Antibody design against a Geomicrobium WYL domain-containing protein

A tryptophan, the only one in the target sequence, sits on a strand beside a tyrosine, with lysines and arginines around them. This is the site an antibody Fv addresses on the WYL domain-containing protein from Geomicrobium. All structures and effects on binding described here come from computation, not experiment.

Target: MQTILENSCVKRQKLCMIYKSESGNFTKRVVLIQTYDDRLINAWCFKSQAYRRFLRKNILAIEPVNTYG

Starting design: VH: QVHLVQSGSELKKPGASVKVSCKASGYGSKLYSVKWVRQAPGQGLEWMGWILAQILEPAYAQGFTGRFVFSLDTSVDTAFLEISSLKTEDTGIYYCATEQLNPSLFTEHDEVFKNVWGRGTLVTVSS VL: QSVLTQPPSASGTPGQSVNISCSGSSSNIGDNDVYWYQQLPGTAPKLLIYRDDRRPSGVPDRFSGSKSDTSASLAISGLRSEDEADYYCATDSSSPPIKLFGGGTKLTVL

Numbering is sequential along each chain. Antibody residues are marked VH or VL, and unmarked residues belong to the target. Each design is built on, and compared with, the best design so far.

With D to E at VL position 92, in CDR-L3, computed binding goes up. Both acids rest against S48, and VL K99 loses its hydrogen bond to that residue's backbone, so the contacts do not explain the gain. Extra reach toward the positive K47 may help. The change is kept.

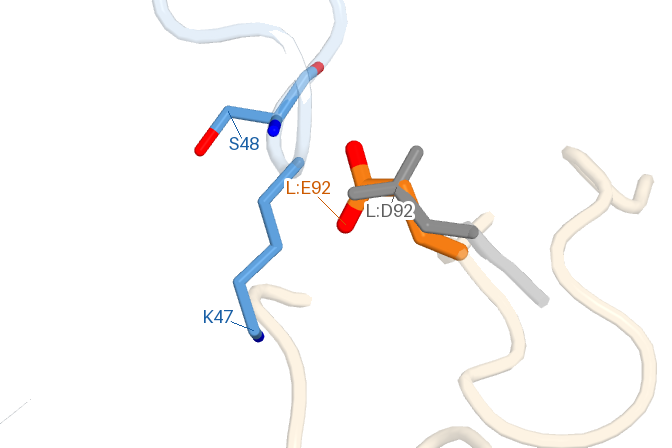
D to E at VL position 92 beside K47 and S48, with the old side chain gray, the new one orange and target residues blue. These views use one predicted model apiece and draw its polar contacts as dashes; some don't hold up in repeat predictions, and the text doesn't count them.

Changing N to D at VH position 102, in CDR-H3, leaves computed binding about level. Neither side chain holds a contact with the target, so the added charge has no evident partner. VH N102 stays.

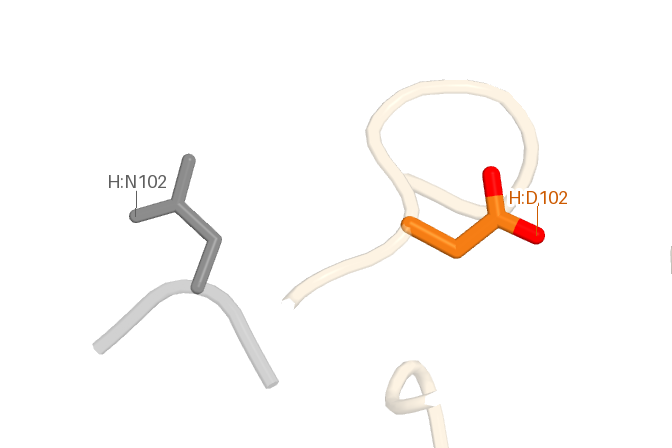
N to D at VH position 102, the old binder overlaid on the new pose, with no target residue close enough to draw.

A design with L to R at VH position 105 is less likely to bind, by the model. The leucine has no stable contact. The arginine hydrogen-bonds to R53, but through its backbone, and VH L101 leaves Y51. Added positive charge near R53 may be unwelcome, and the change is dropped.

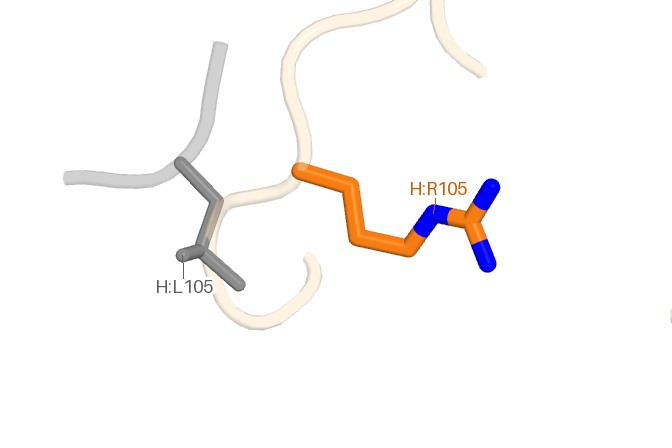
L to R at VH position 105, the old binder overlaid on the new pose, with no target residue in range.

E to Q at VH position 99, at the base of CDR-H3, sends computed binding up. The glutamate only grazes A50 and Y51, whereas the glutamine packs against both and hydrogen-bonds to the Y51 backbone. A neutral amide is probably easier to bury here than an acid. This becomes the best design so far.

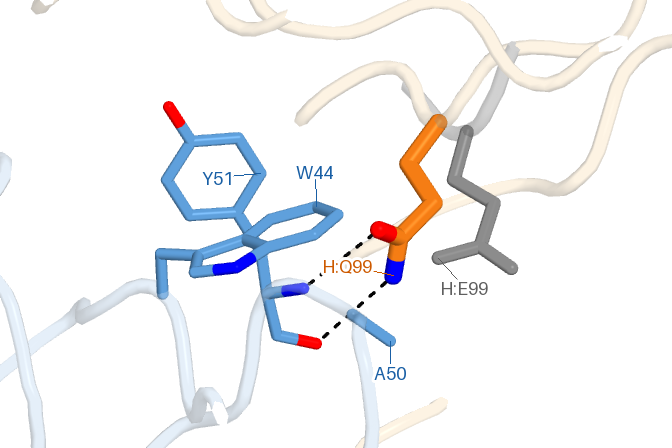
E to Q at VH position 99, with W44, A50 and Y51.

After K to I at VH position 35, computed binding is about the same. Isoleucine cannot make the lysine's hydrogen bond to the Q49 backbone, but VH W47 gains a bond to Q49, which may compensate. The lysine is retained.

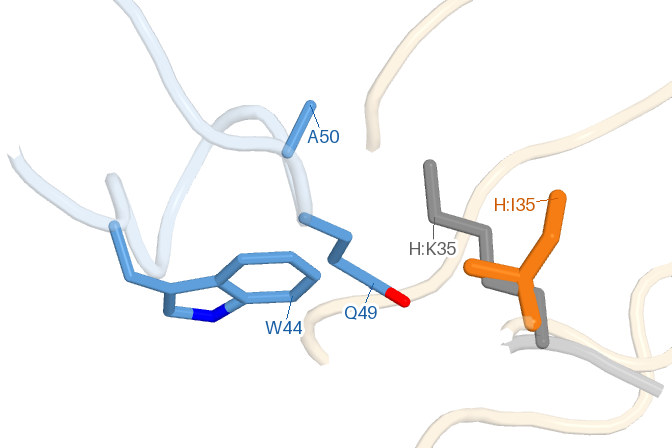
K to I at VH position 35, with W44, Q49 and A50.

The next design combines Q to R at VH position 54, L to Q at VH position 105, H to K at VH position 109 and R to L at VL position 51. It is more likely to bind, by the model. In CDR-H2, VH R54 trades the glutamine's hydrogen bonds with I33 and Y51 for one to the C9 backbone, and adds packing against R12 and Q34. VH K109 reaches the acidic E22, while VH Q105 remains peripheral. VL L51 removes a positive charge next to R52, plausibly easing repulsion. No single change can be credited, and all four go forward.

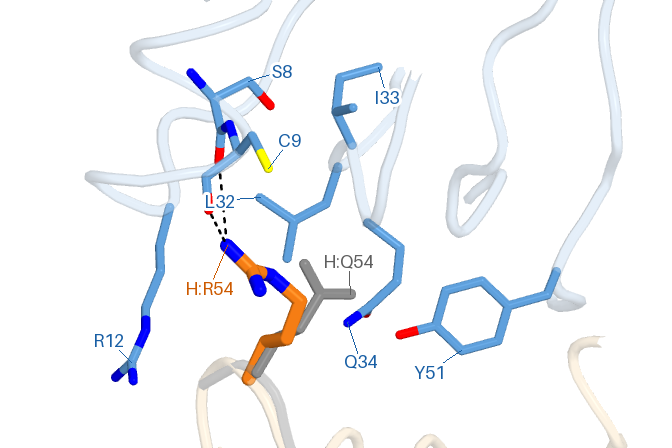
Q to R at VH position 54, with S8, C9, R12, L32, I33, Q34 and Y51.

Computed binding goes down with N to Q at VL position 32, in CDR-L1. Either amide hydrogen-bonds to K47, but the backbone bonds from VL D31 to K47 and from VH F113 to Y51 disappear. The longer side chain may nudge the loops out of place, and VL N32 stays.

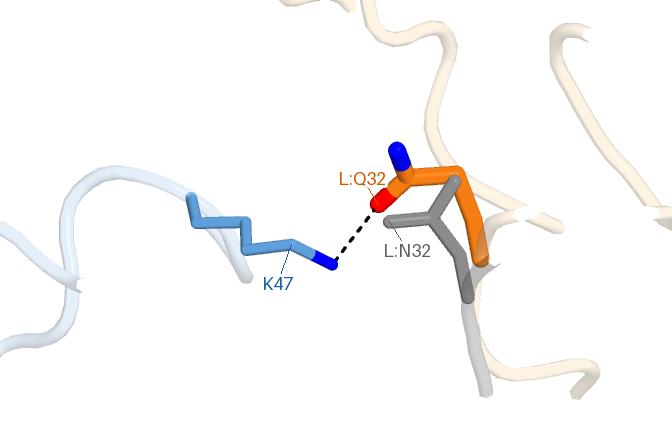
N to Q at VL position 32, beside K47.

K to R at VH position 109 makes little difference to computed binding. Both long, positive side chains lie against E22, so the lysine remains.

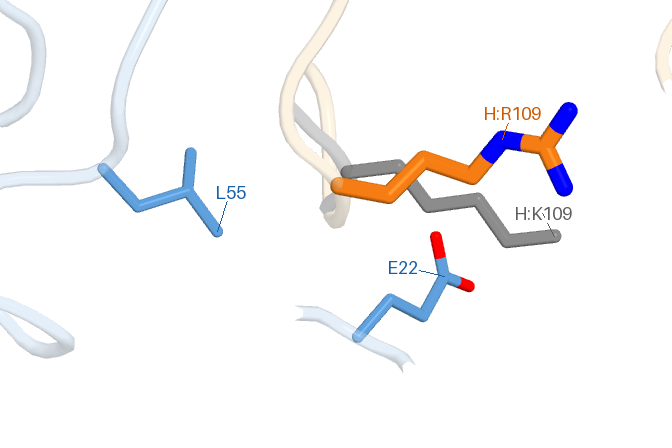
K to R at VH position 109, with E22 and L55.

With Y to E at VH position 32, in CDR-H1, the design is less likely to bind, by the model. The tyrosine covers Q34 and Y51, while the glutamate touches only Y51. VH L101 also leaves Q34, and VH R54 leaves L32. The broad ring appears to support packing across this patch, and it is kept.

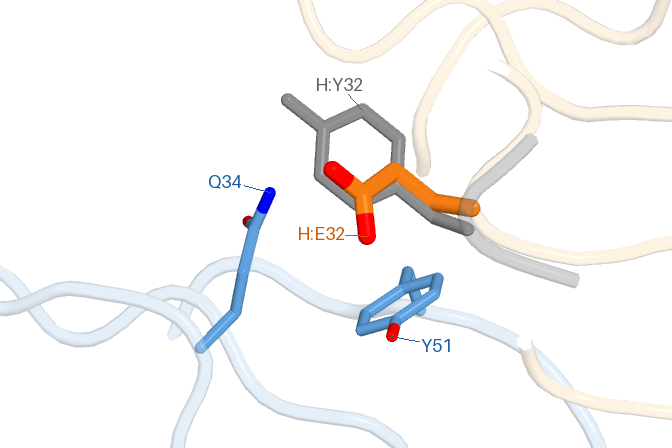
Y to E at VH position 32, with Q34 and Y51.

Y to N at VH position 32, R to Y at VH position 54, E to Y at VH position 111 and D to G at VL position 33 together take computed binding far down. The original residues pack against Q34 and Y51, bond to C9, bond to R53 and form a salt bridge with R52, respectively. The new complex has no reliable pose, so its contacts cannot be read or the loss apportioned. None of the changes is kept.

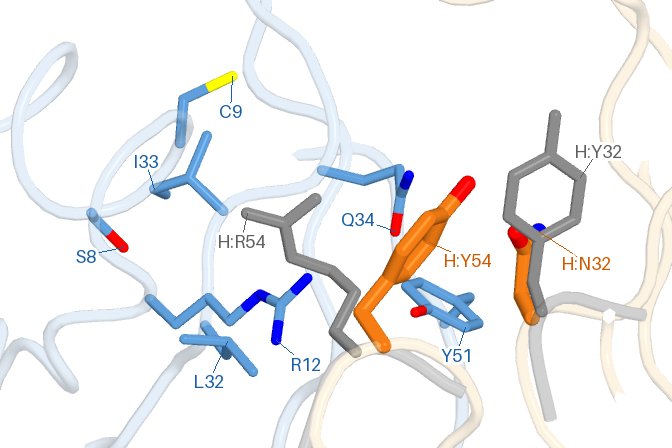
R to Y at VH position 54 and Y to N at VH position 32, overlaid on the earlier design's pose, with S8, C9, R12, L32, I33, Q34 and Y51.

For P to T at VH position 58, D to N at VL position 31 and I to V at VL position 98, computed binding goes up. VH position 58 has no lasting contact either way, VL position 98 still only brushes Q49, and VL N31 loses the aspartate's backbone bond to K47. Any benefit may be indirect, since VH L52 now packs against F46 and VH I55 against L32. All three enter the best design so far.

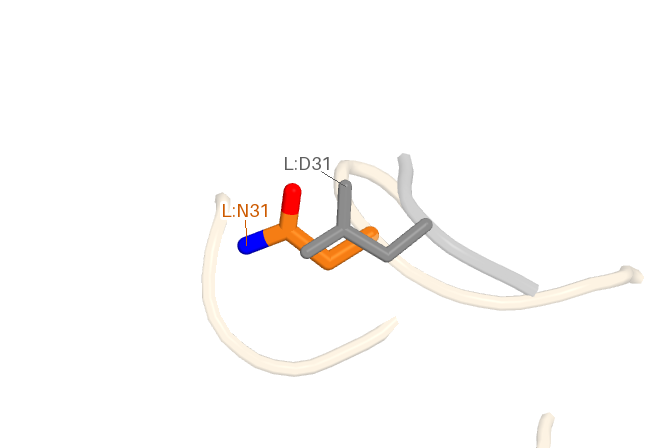
D to N at VL position 31, with no target residue near enough to show.

Y to V at VL position 35 makes the design less likely to bind, by the model. The tyrosine only skims S48, and the valine holds no contact. Elsewhere, VH F106 leaves D37 and L40, and VL L51 leaves R52, suggesting that the ring helps position nearby loops. The change is discarded.

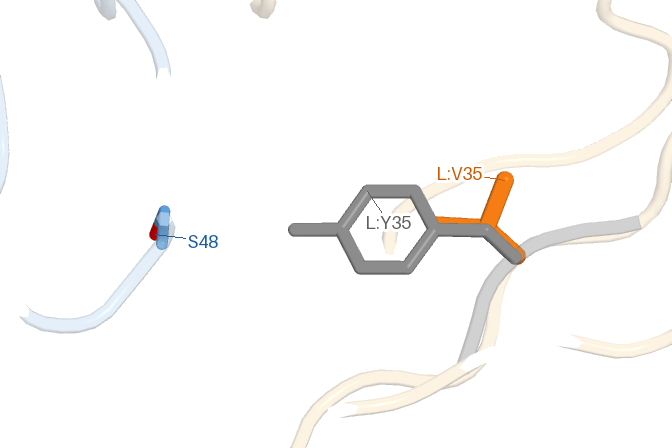
Y to V at VL position 35, beside S48.

When K to M at VH position 35 is joined by R to E at VL position 54 and P to R at VL position 97, computed binding goes down. The methionine loses the bond to Q49, and VL E54 gives up the arginine's salt bridge with E22. VL R97 puts positive charge against K47, where the proline merely grazes Q49, and VL E92 loses its salt bridge to K47. The charge mismatches are plausible causes, though neither is isolated. The set is dropped.

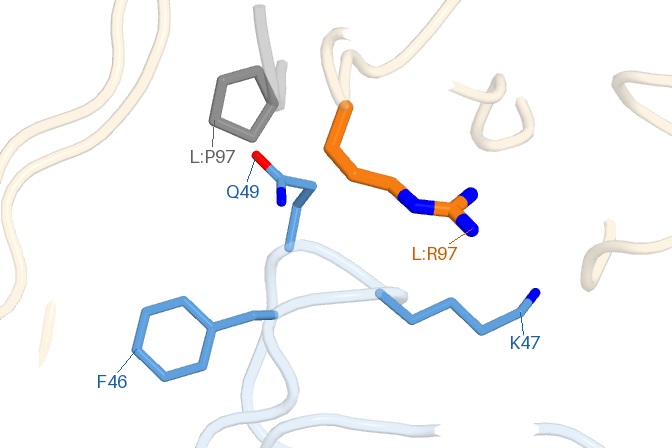
P to R at VL position 97, with F46, K47 and Q49.

E to Y at VL position 92 gives a design that is less likely to bind, by the model. By this stage the glutamate forms a salt bridge with K47 and a hydrogen bond with S48. The tyrosine packs against K47, S48 and Q49 but makes neither bond, so polar pairing seems to matter more than bulk. VL E92 stays.

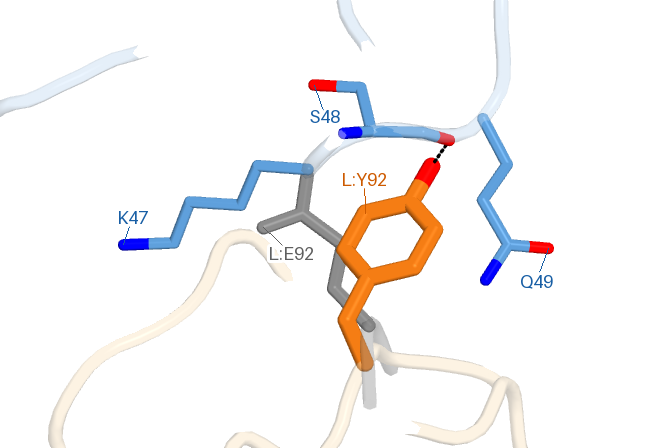
E to Y at VL position 92, with K47, S48 and Q49.

Computed binding holds roughly steady with K to R at VH position 35. The arginine keeps the bond to the Q49 backbone and adds packing against A50, but VH F106 slips off D37 and L40, perhaps cancelling any benefit. The change is not adopted.

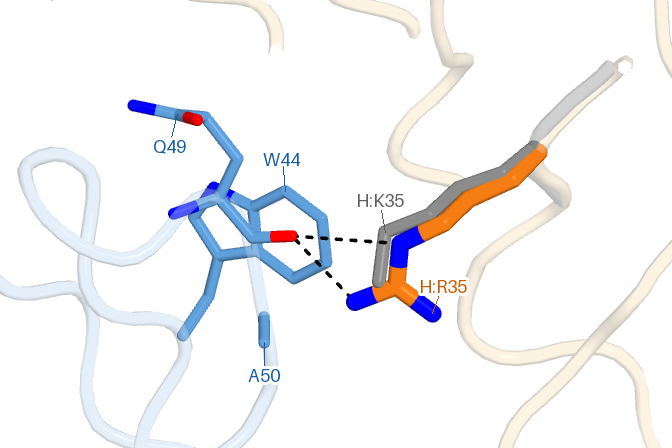
K to R at VH position 35, with W44, Q49 and A50.

Another design changes Y to R at position 32, S to P at position 33, R to Y at position 54 and K to V at position 109, all in VH. Computed binding goes down sharply. VH R32 loses Q34, while VH P33 keeps the serine's contacts with W44 and Y51, and VH Y54 keeps the bonds to C9 and R12. VH V109 packs against R53 and F54 instead of brushing E22, and VH E111 and VH F113 lose backbone bonding and packing, respectively, with R53. A disturbed CDR-H3 may contribute, but the causes cannot be separated. All four are dropped.

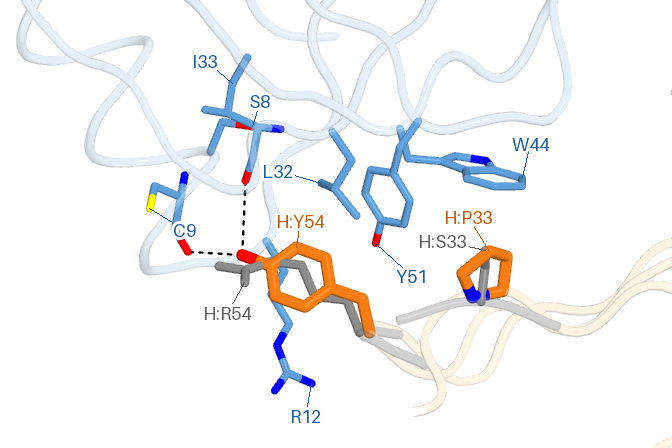
R to Y at VH position 54 and S to P at VH position 33, with S8, C9, R12, L32, I33, W44 and Y51.

On its own, R to Y at VH position 54 makes binding less likely, by the model. The arginine bonds to C9 and R12 and packs against R12 and L32, whereas the tyrosine keeps only the packing against R12. Since tyrosine retains those bonds in the preceding design, it can make them, but the flexible arginine may fit more reliably despite sharing the charge of R12. VH R54 stays.

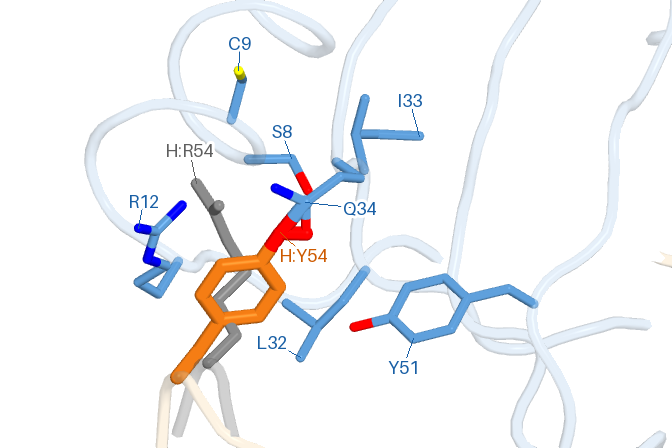
R to Y at VH position 54, with S8, C9, R12, L32, I33, Q34 and Y51.

The best design overall is the one completed by VH T58, VL N31 and VL V98. It also carries VH R54, VH Q99, VH Q105, VH K109, VL L51 and VL E92. Its modelled interface is confident, and it is far more likely to bind than the starting design, by the model.

Final design: VH: QVHLVQSGSELKKPGASVKVSCKASGYGSKLYSVKWVRQAPGQGLEWMGWILARILETAYAQGFTGRFVFSLDTSVDTAFLEISSLKTEDTGIYYCATQQLNPSQFTEKDEVFKNVWGRGTLVTVSS VL: QSVLTQPPSASGTPGQSVNISCSGSSSNIGNNDVYWYQQLPGTAPKLLIYLDDRRPSGVPDRFSGSKSDTSASLAISGLRSEDEADYYCATESSSPPVKLFGGGTKLTVL

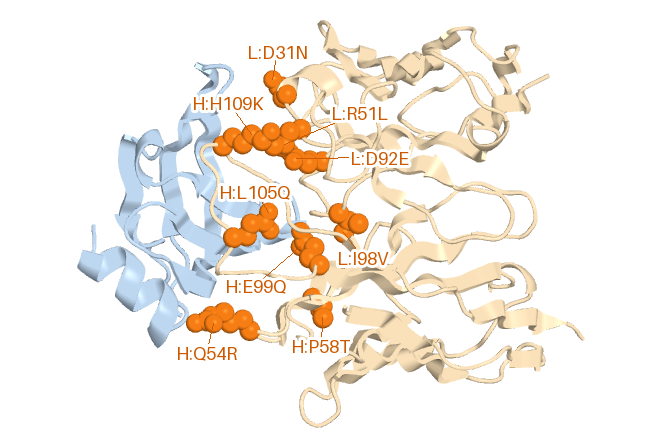
The whole final complex, with the target pale blue, the binder pale orange and side chains that differ from the start as orange spheres.

On this target, the predictions favor covering W44, F46 and Y51 with aromatic and nonpolar side chains such as VH W50, VH L52 and VH F113. They favor a ring at VH position 32 over Q34 and Y51, a neutral amide at VH position 99 by the Y51 backbone, and arginine over tyrosine at VH position 54 beside C9 and R12. Around this core, the preferred design matches charges: VL E92 with K47, VH E108 with R39, VH D110 with R52, VH E111 with R53 and VL R54 with E22. VH position 35 accepts lysine, arginine or isoleucine, and VH position 109 takes either lysine or arginine.

The predictions argue against arginine at VH position 105, lengthening VL N32, replacing VL E92 with a ring, and swapping VH Y32 for an acid or VL Y35 for valine. More tentatively, they discourage placing like charges opposite K47 and E22.